Substitutions in a nanobody against a DUF2288 protein

The target is a DUF2288 domain-containing protein from Pseudomonadota.

Target sequence: MADSPEQLRARLEAETGPISWSELERHFARGVVIHVARELDLVEVAARMVEDDKDTMTSWLDTGQVNPATDEQARDWQDRSARFRAVVAAPWVVVQEQ

Starting nanobody, numbered sequentially: QVQLQESGGGLVQSGGSLRLSCAASRNLFGFLEMGWYRQAPGNQRELVASISFNDRTDYVDSVKGRFTISRDIAENTVYLQMNSLNPEDTAVYYCKGEYYSGGRTYDYWGKGTQVTVSS

Every structure described here, and every gain or loss in binding, is a computational estimate rather than a measurement.

1. The first substitution is Gly30→Phe in the binder's CDR1, where glycine makes no lasting target contact. It leaves the nanobody a much stronger predicted binder. The new ring rests against target Leu61 and Pro68, probably covering hydrophobic surface that glycine leaves exposed. Phe30 is carried forward.

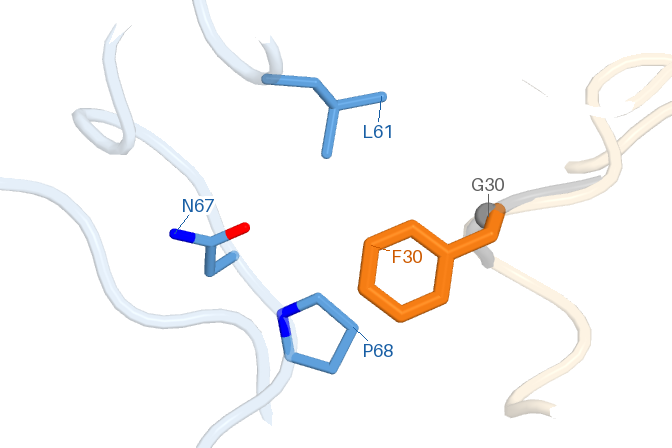
Gly30→Phe, with the old residue gray, the new one orange, and target Leu61, Asn67 and Pro68 blue. Throughout, dashed lines are the polar contacts of just the one model drawn; the text goes by what most predictions agree on, which may be fewer bonds.

2. This design combines Phe53→Leu in CDR2 with Gly102→Ala in CDR3. Phe53 lies against target Met49 and Asp52, its backbone hydrogen-bonding to Trp92, while Gly102 grazes target Asp62. Modelled binding is weaker than in the best design so far. Leu53 keeps the backbone bond but leans on target Trp92 instead of Met49 and Asp52. That may be the cost, though neither substitution is isolated.

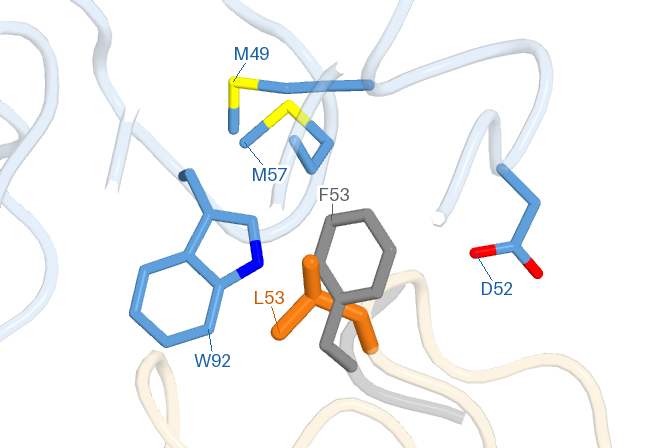
Phe53→Leu beside target Met49, Asp52, Met57 and Trp92.

3. Consider Phe53→Ile alone, replacing the same ring beside target Met49 and Asp52. Predicted affinity is sharply lowered. Ile53 keeps the backbone bond and touches target Met57 and Trp92, which suggests that a short, branched side chain cannot reach the surface the ring covers.

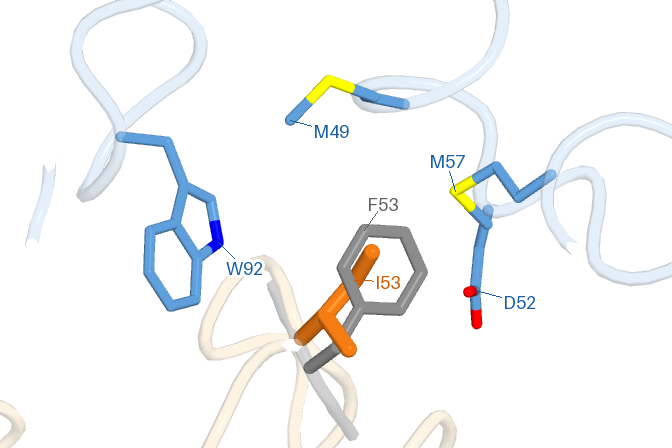
Phe53→Ile beside target Met49, Asp52, Met57 and Trp92.

4. Next come Phe29→Tyr, Asp55→Tyr and Gly103→Ile. Phe29 sits in a hydrophobic pocket of target Ile34, Met49, Met57, Leu61, Val66, Pro68 and Trp92. Asp55 touches target Pro91, and the Gly103 backbone hydrogen-bonds to target Asp62. Computed binding deteriorates greatly. No reliable pose emerges, so a hydroxyl buried in the oily pocket is only one possible cause.

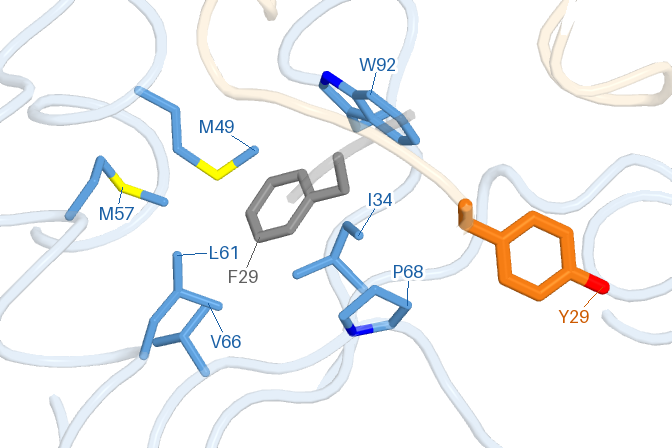
Phe29→Tyr overlaid on the earlier pose, among target Ile34, Met49, Leu61 and Trp92.

5. Binder Tyr100 touches target Thr58 and hydrogen-bonds to Asp62. After Tyr100→Phe, the expected affinity is much lower. The ring contacts target Thr58, Leu61 and Asp62, but its hydrogen bond is gone, as is one between binder Ala74 and target Arg30. This position seems to need a polar group.

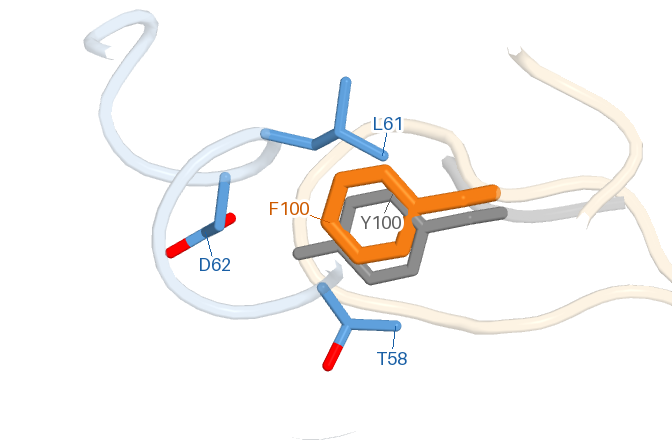
Tyr100→Phe beside target Thr58, Leu61 and Asp62.

6. Asn54→Tyr and Arg56→Lys replace residues that hydrogen-bond to the target backbone at Met49 and Val50, respectively. The pair leaves a weaker predicted binder. Tyr54 touches target Met49, Val50, Ala89 and Ala90, and Lys56 touches target Asp52, but both bonds disappear. The added packing apparently fails to repay that loss.

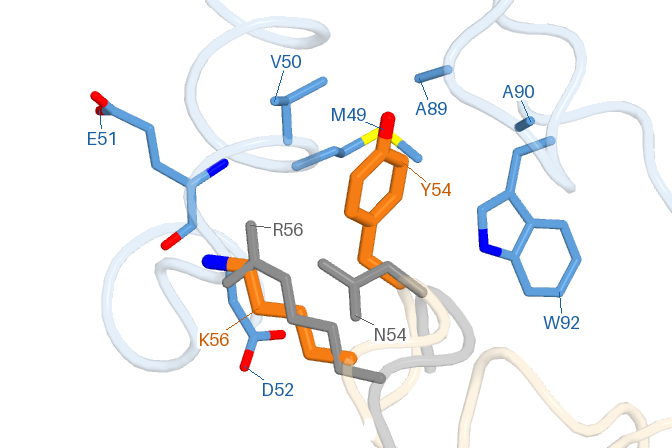
Asn54→Tyr and Arg56→Lys near target Met49, Val50, Asp52 and Ala89.

7. Phe29→Met, Phe30→Val and Phe53→Val replace the rings in the target's pocket, on its Leu61 and Pro68, and against its Met49 and Asp52. In this variant, modelled binding is far weaker than in the best design so far. The binder cannot be placed with confidence, plausibly because so much hydrophobic bulk goes at once.

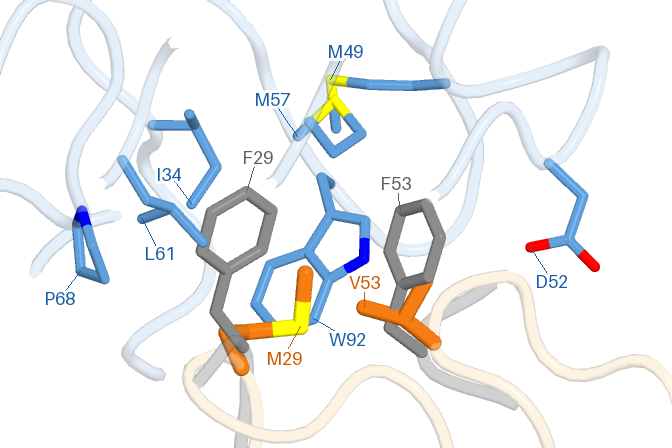
Phe29→Met and Phe53→Val overlaid on the earlier pose, near target Ile34, Met49, Asp52 and Trp92.

8. Consider Phe29→Val, in the pocket, with Phe53→Asn, beside target Met49 and Asp52. Predicted affinity falls steeply. The pose is too uncertain to assign contacts, but valine probably underfills the pocket, and asparagine offers little nonpolar surface.

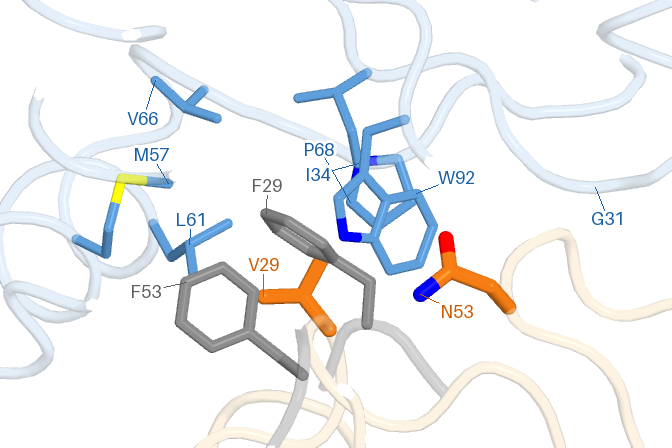
Phe29→Val and Phe53→Asn with target Ile34, Met57, Leu61 and Trp92.

9. This design makes Leu32→Ser, Phe53→Leu and Tyr100→Asn. Leu32 touches target Lys54, Phe53 covers target Met49 and Asp52, and Tyr100 engages target Thr58 and Asp62. Computed binding improves over the best design so far, and all three are carried forward. Ser32 still touches target Lys54, Leu53 leans on target Trp92, and Asn100 hydrogen-bonds to target Thr58 while touching Leu61. Since Leu53 also appears in the weaker design 2, the gain more likely comes from Ser32 or Asn100, whose bond fits the polar preference suggested by design 5.

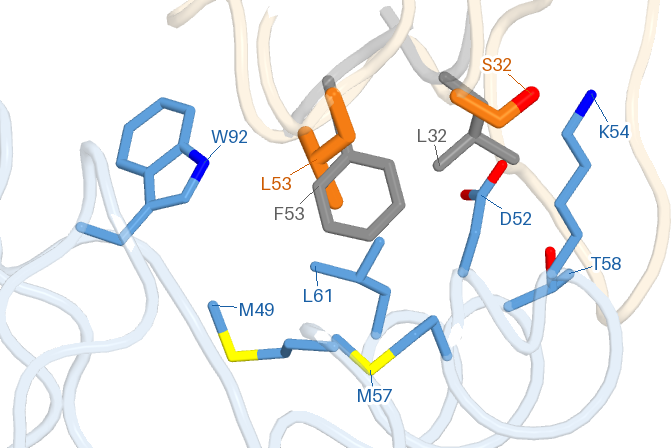
Phe53→Leu and Leu32→Ser near target Met49, Asp52, Lys54 and Trp92.

10. Binder Arg56 now only brushes target Val50 and Asp52, while the Gly102 backbone hydrogen-bonds to target Asp62. After Arg56→Pro and Gly102→Phe, the expected affinity is far lower. There is no dependable pose to explain why, although adding proline or removing glycine could strain a loop.

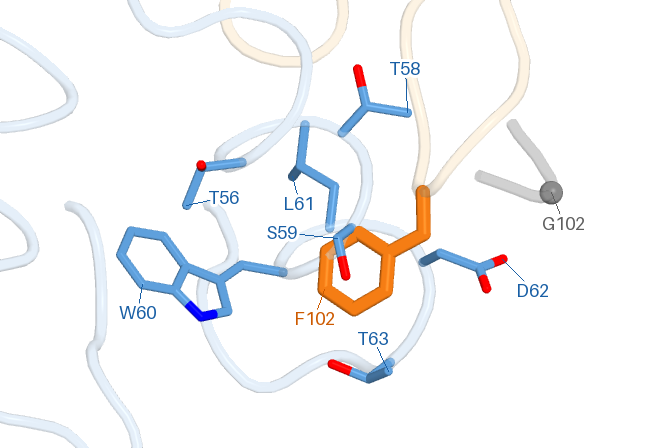
Gly102→Phe overlaid on the earlier pose, near target Thr58, Ser59, Leu61 and Asp62.

11. Leu53→Phe comes with Asn54→Ser. Leu53 rests on target Trp92, and Asn54 hydrogen-bonds to the target backbone at Met49 and Val50. The pair leaves a stronger predicted binder, and both are kept. Phe53 covers target Met49, Asp52 and Met57, Ser54 retains the Met49 bond, and binder Ser52 gains a hydrogen bond to target Asp52. A benefit from the ring agrees with design 3, though serine may contribute.

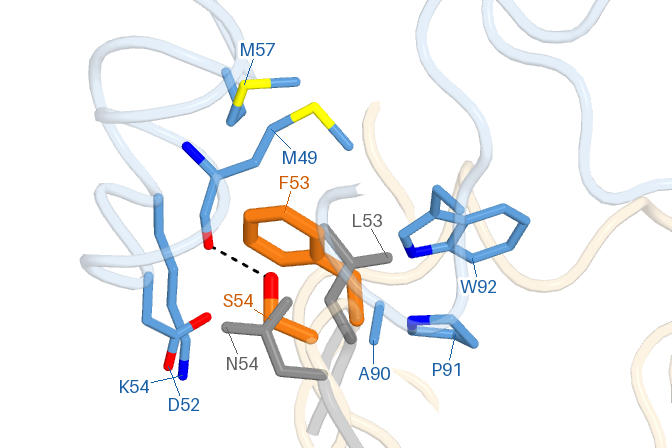
Leu53→Phe and Asn54→Ser beside target Met49, Asp52, Met57 and Trp92.

12. The substitutions are Arg56→Pro, Gly102→Thr and Arg104→Glu. Arg56 now hydrogen-bonds to the backbone of target Val50 and lies along Glu51 and Asp52. Gly102 and Arg104 skim target Asp62 and Thr58, respectively. In this variant, modelled binding is much weaker. No trustworthy pose results, but proline cannot donate arginine's hydrogen bond, and losing positive charge may suit this acidic surface poorly.

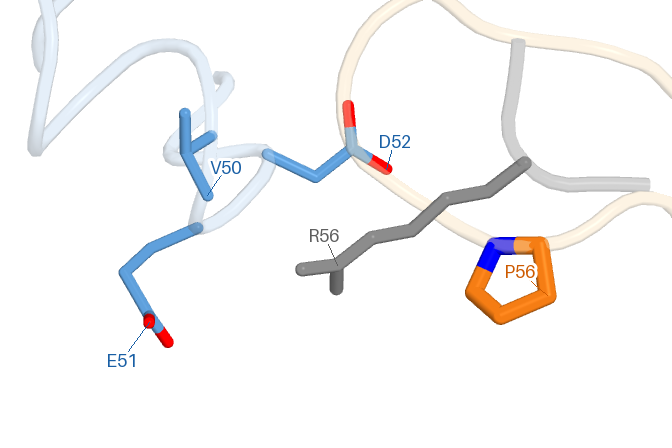
Arg56→Pro overlaid on the earlier pose, beside target Val50, Glu51 and Asp52.

13. Consider Ser54→Met and Gly102→Arg, where serine bonds to the backbone of target Met49 and glycine grazes target Asp62. Predicted affinity is lowered. Met54 touches target Met49, Val50 and Ala89 without that bond, while the Arg102 backbone bonds to target Asp62. The pose shifts, and binder Asn27 loses its contacts. As in design 6, a bulky residue at position 54 may be a poor trade for a small polar one.

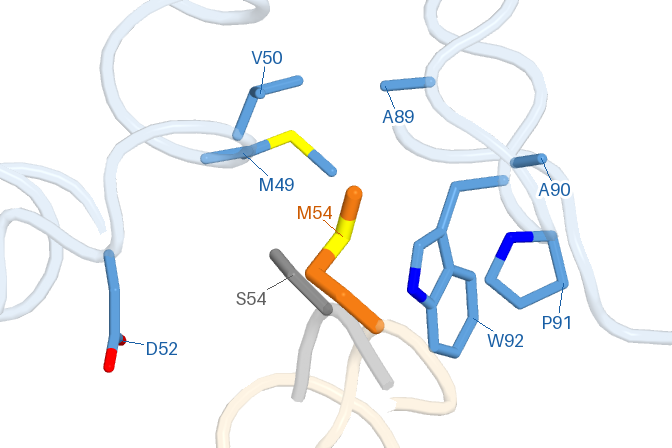
Ser54→Met near target Met49, Val50 and Ala89.

14. This design pairs Asn27→Leu with Gly102→Asn. Asn27 hydrogen-bonds to the backbone of target Gly31 and touches Pro68, while Gly102 lightly meets target Asp62. Computed binding deteriorates severely. The Asn102 backbone bonds to target Asp62, but Leu27 makes no stable contact, and binder Phe29 loses target Met49 and Val66. Asn27 may therefore help seat CDR1 in the pocket.

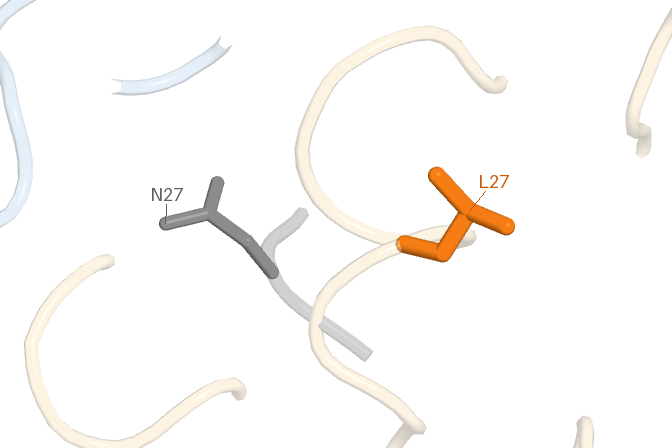
Asn27→Leu, with the old binder overlaid on the new pose.

15. Binder Asn27 holds target Gly31, Phe29 fills the pocket, and Arg104 skims target Thr58. After Asn27→Gly, Phe29→Leu and Arg104→Phe, the expected affinity is much lower. Gly27 and Phe104 find no steady partner, and Leu29 no longer reaches target Met49, Met57 or Val66. The lost Gly31 bond and a partly empty pocket are both plausible causes.

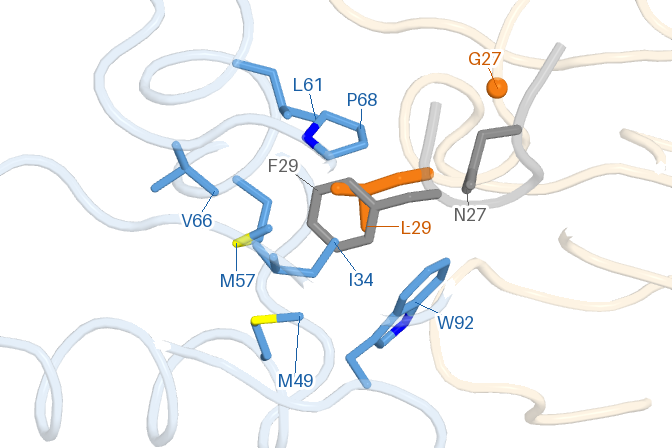
Phe29→Leu and Asn27→Gly with target Ile34, Met49, Leu61, Pro68 and Trp92.

16. Phe29→Trp, Arg56→Lys and Thr105→Val alter the pocket ring, the arginine along target Val50, Glu51 and Asp52, and a threonine that brushes target Thr58. They leave a far weaker predicted binder. Trp29 meets the same pocket residues, Lys56 keeps the Val50 bond, and Val105 stays peripheral, so local contacts explain little. Elsewhere, binder Gly103 loses its bond to target Asp62, and binder Asn27 and Asn100 lose packing, perhaps because the larger ring displaces the loops.

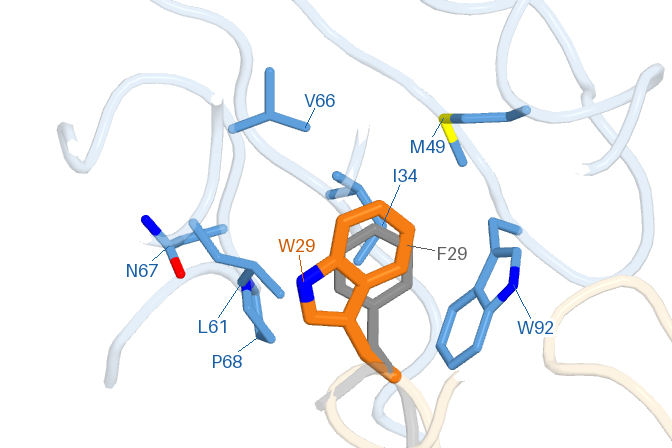
Phe29→Trp among target Ile34, Met49, Leu61, Val66 and Trp92.

The best design overall is design 11, predicted to bind far more strongly than the start, in a confidently modelled pose. It carries Gly30→Phe, Leu32→Ser, Asn54→Ser and Tyr100→Asn, with Phe53 restored.

Final sequence: QVQLQESGGGLVQSGGSLRLSCAASRNLFFFSEMGWYRQAPGNQRELVASISFSDRTDYVDSVKGRFTISRDIAENTVYLQMNSLNPEDTAVYYCKGEYNSGGRTYDYWGKGTQVTVSS

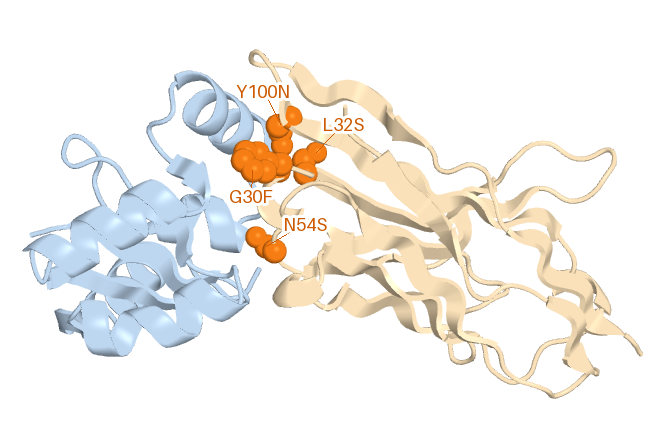
The final complex, with the target pale blue, the binder pale orange and side chains that differ from the start as orange spheres.

For this target, the predictions favor a core of binder phenylalanines: Phe29 in the hydrophobic pocket, Phe30 on target Leu61 and Pro68, and Phe53 across target Met49, Asp52 and Met57. Single substitutions support positions 30 and 53, whereas position 29 changes only in combinations, all of which fare far worse.

Around that core, they favor polar side chains that make hydrogen bonds. Binder Asn27, a small residue such as Ser54, and Arg56 reach the target backbone, while Asn100 reaches target Thr58. The best design also keeps a salt bridge from binder Glu33 to target Lys54, and backbone bonds from binder Ala74 and Gly103 to target Arg30 and Asp62.

The predictions disfavor isoleucine at binder position 53 and phenylalanine at 100. Less certainly, because the substitutions come in groups, they also disfavor replacing Asn27, Phe29 or Gly102, adding bulk at 54, and placing proline or lysine at 56.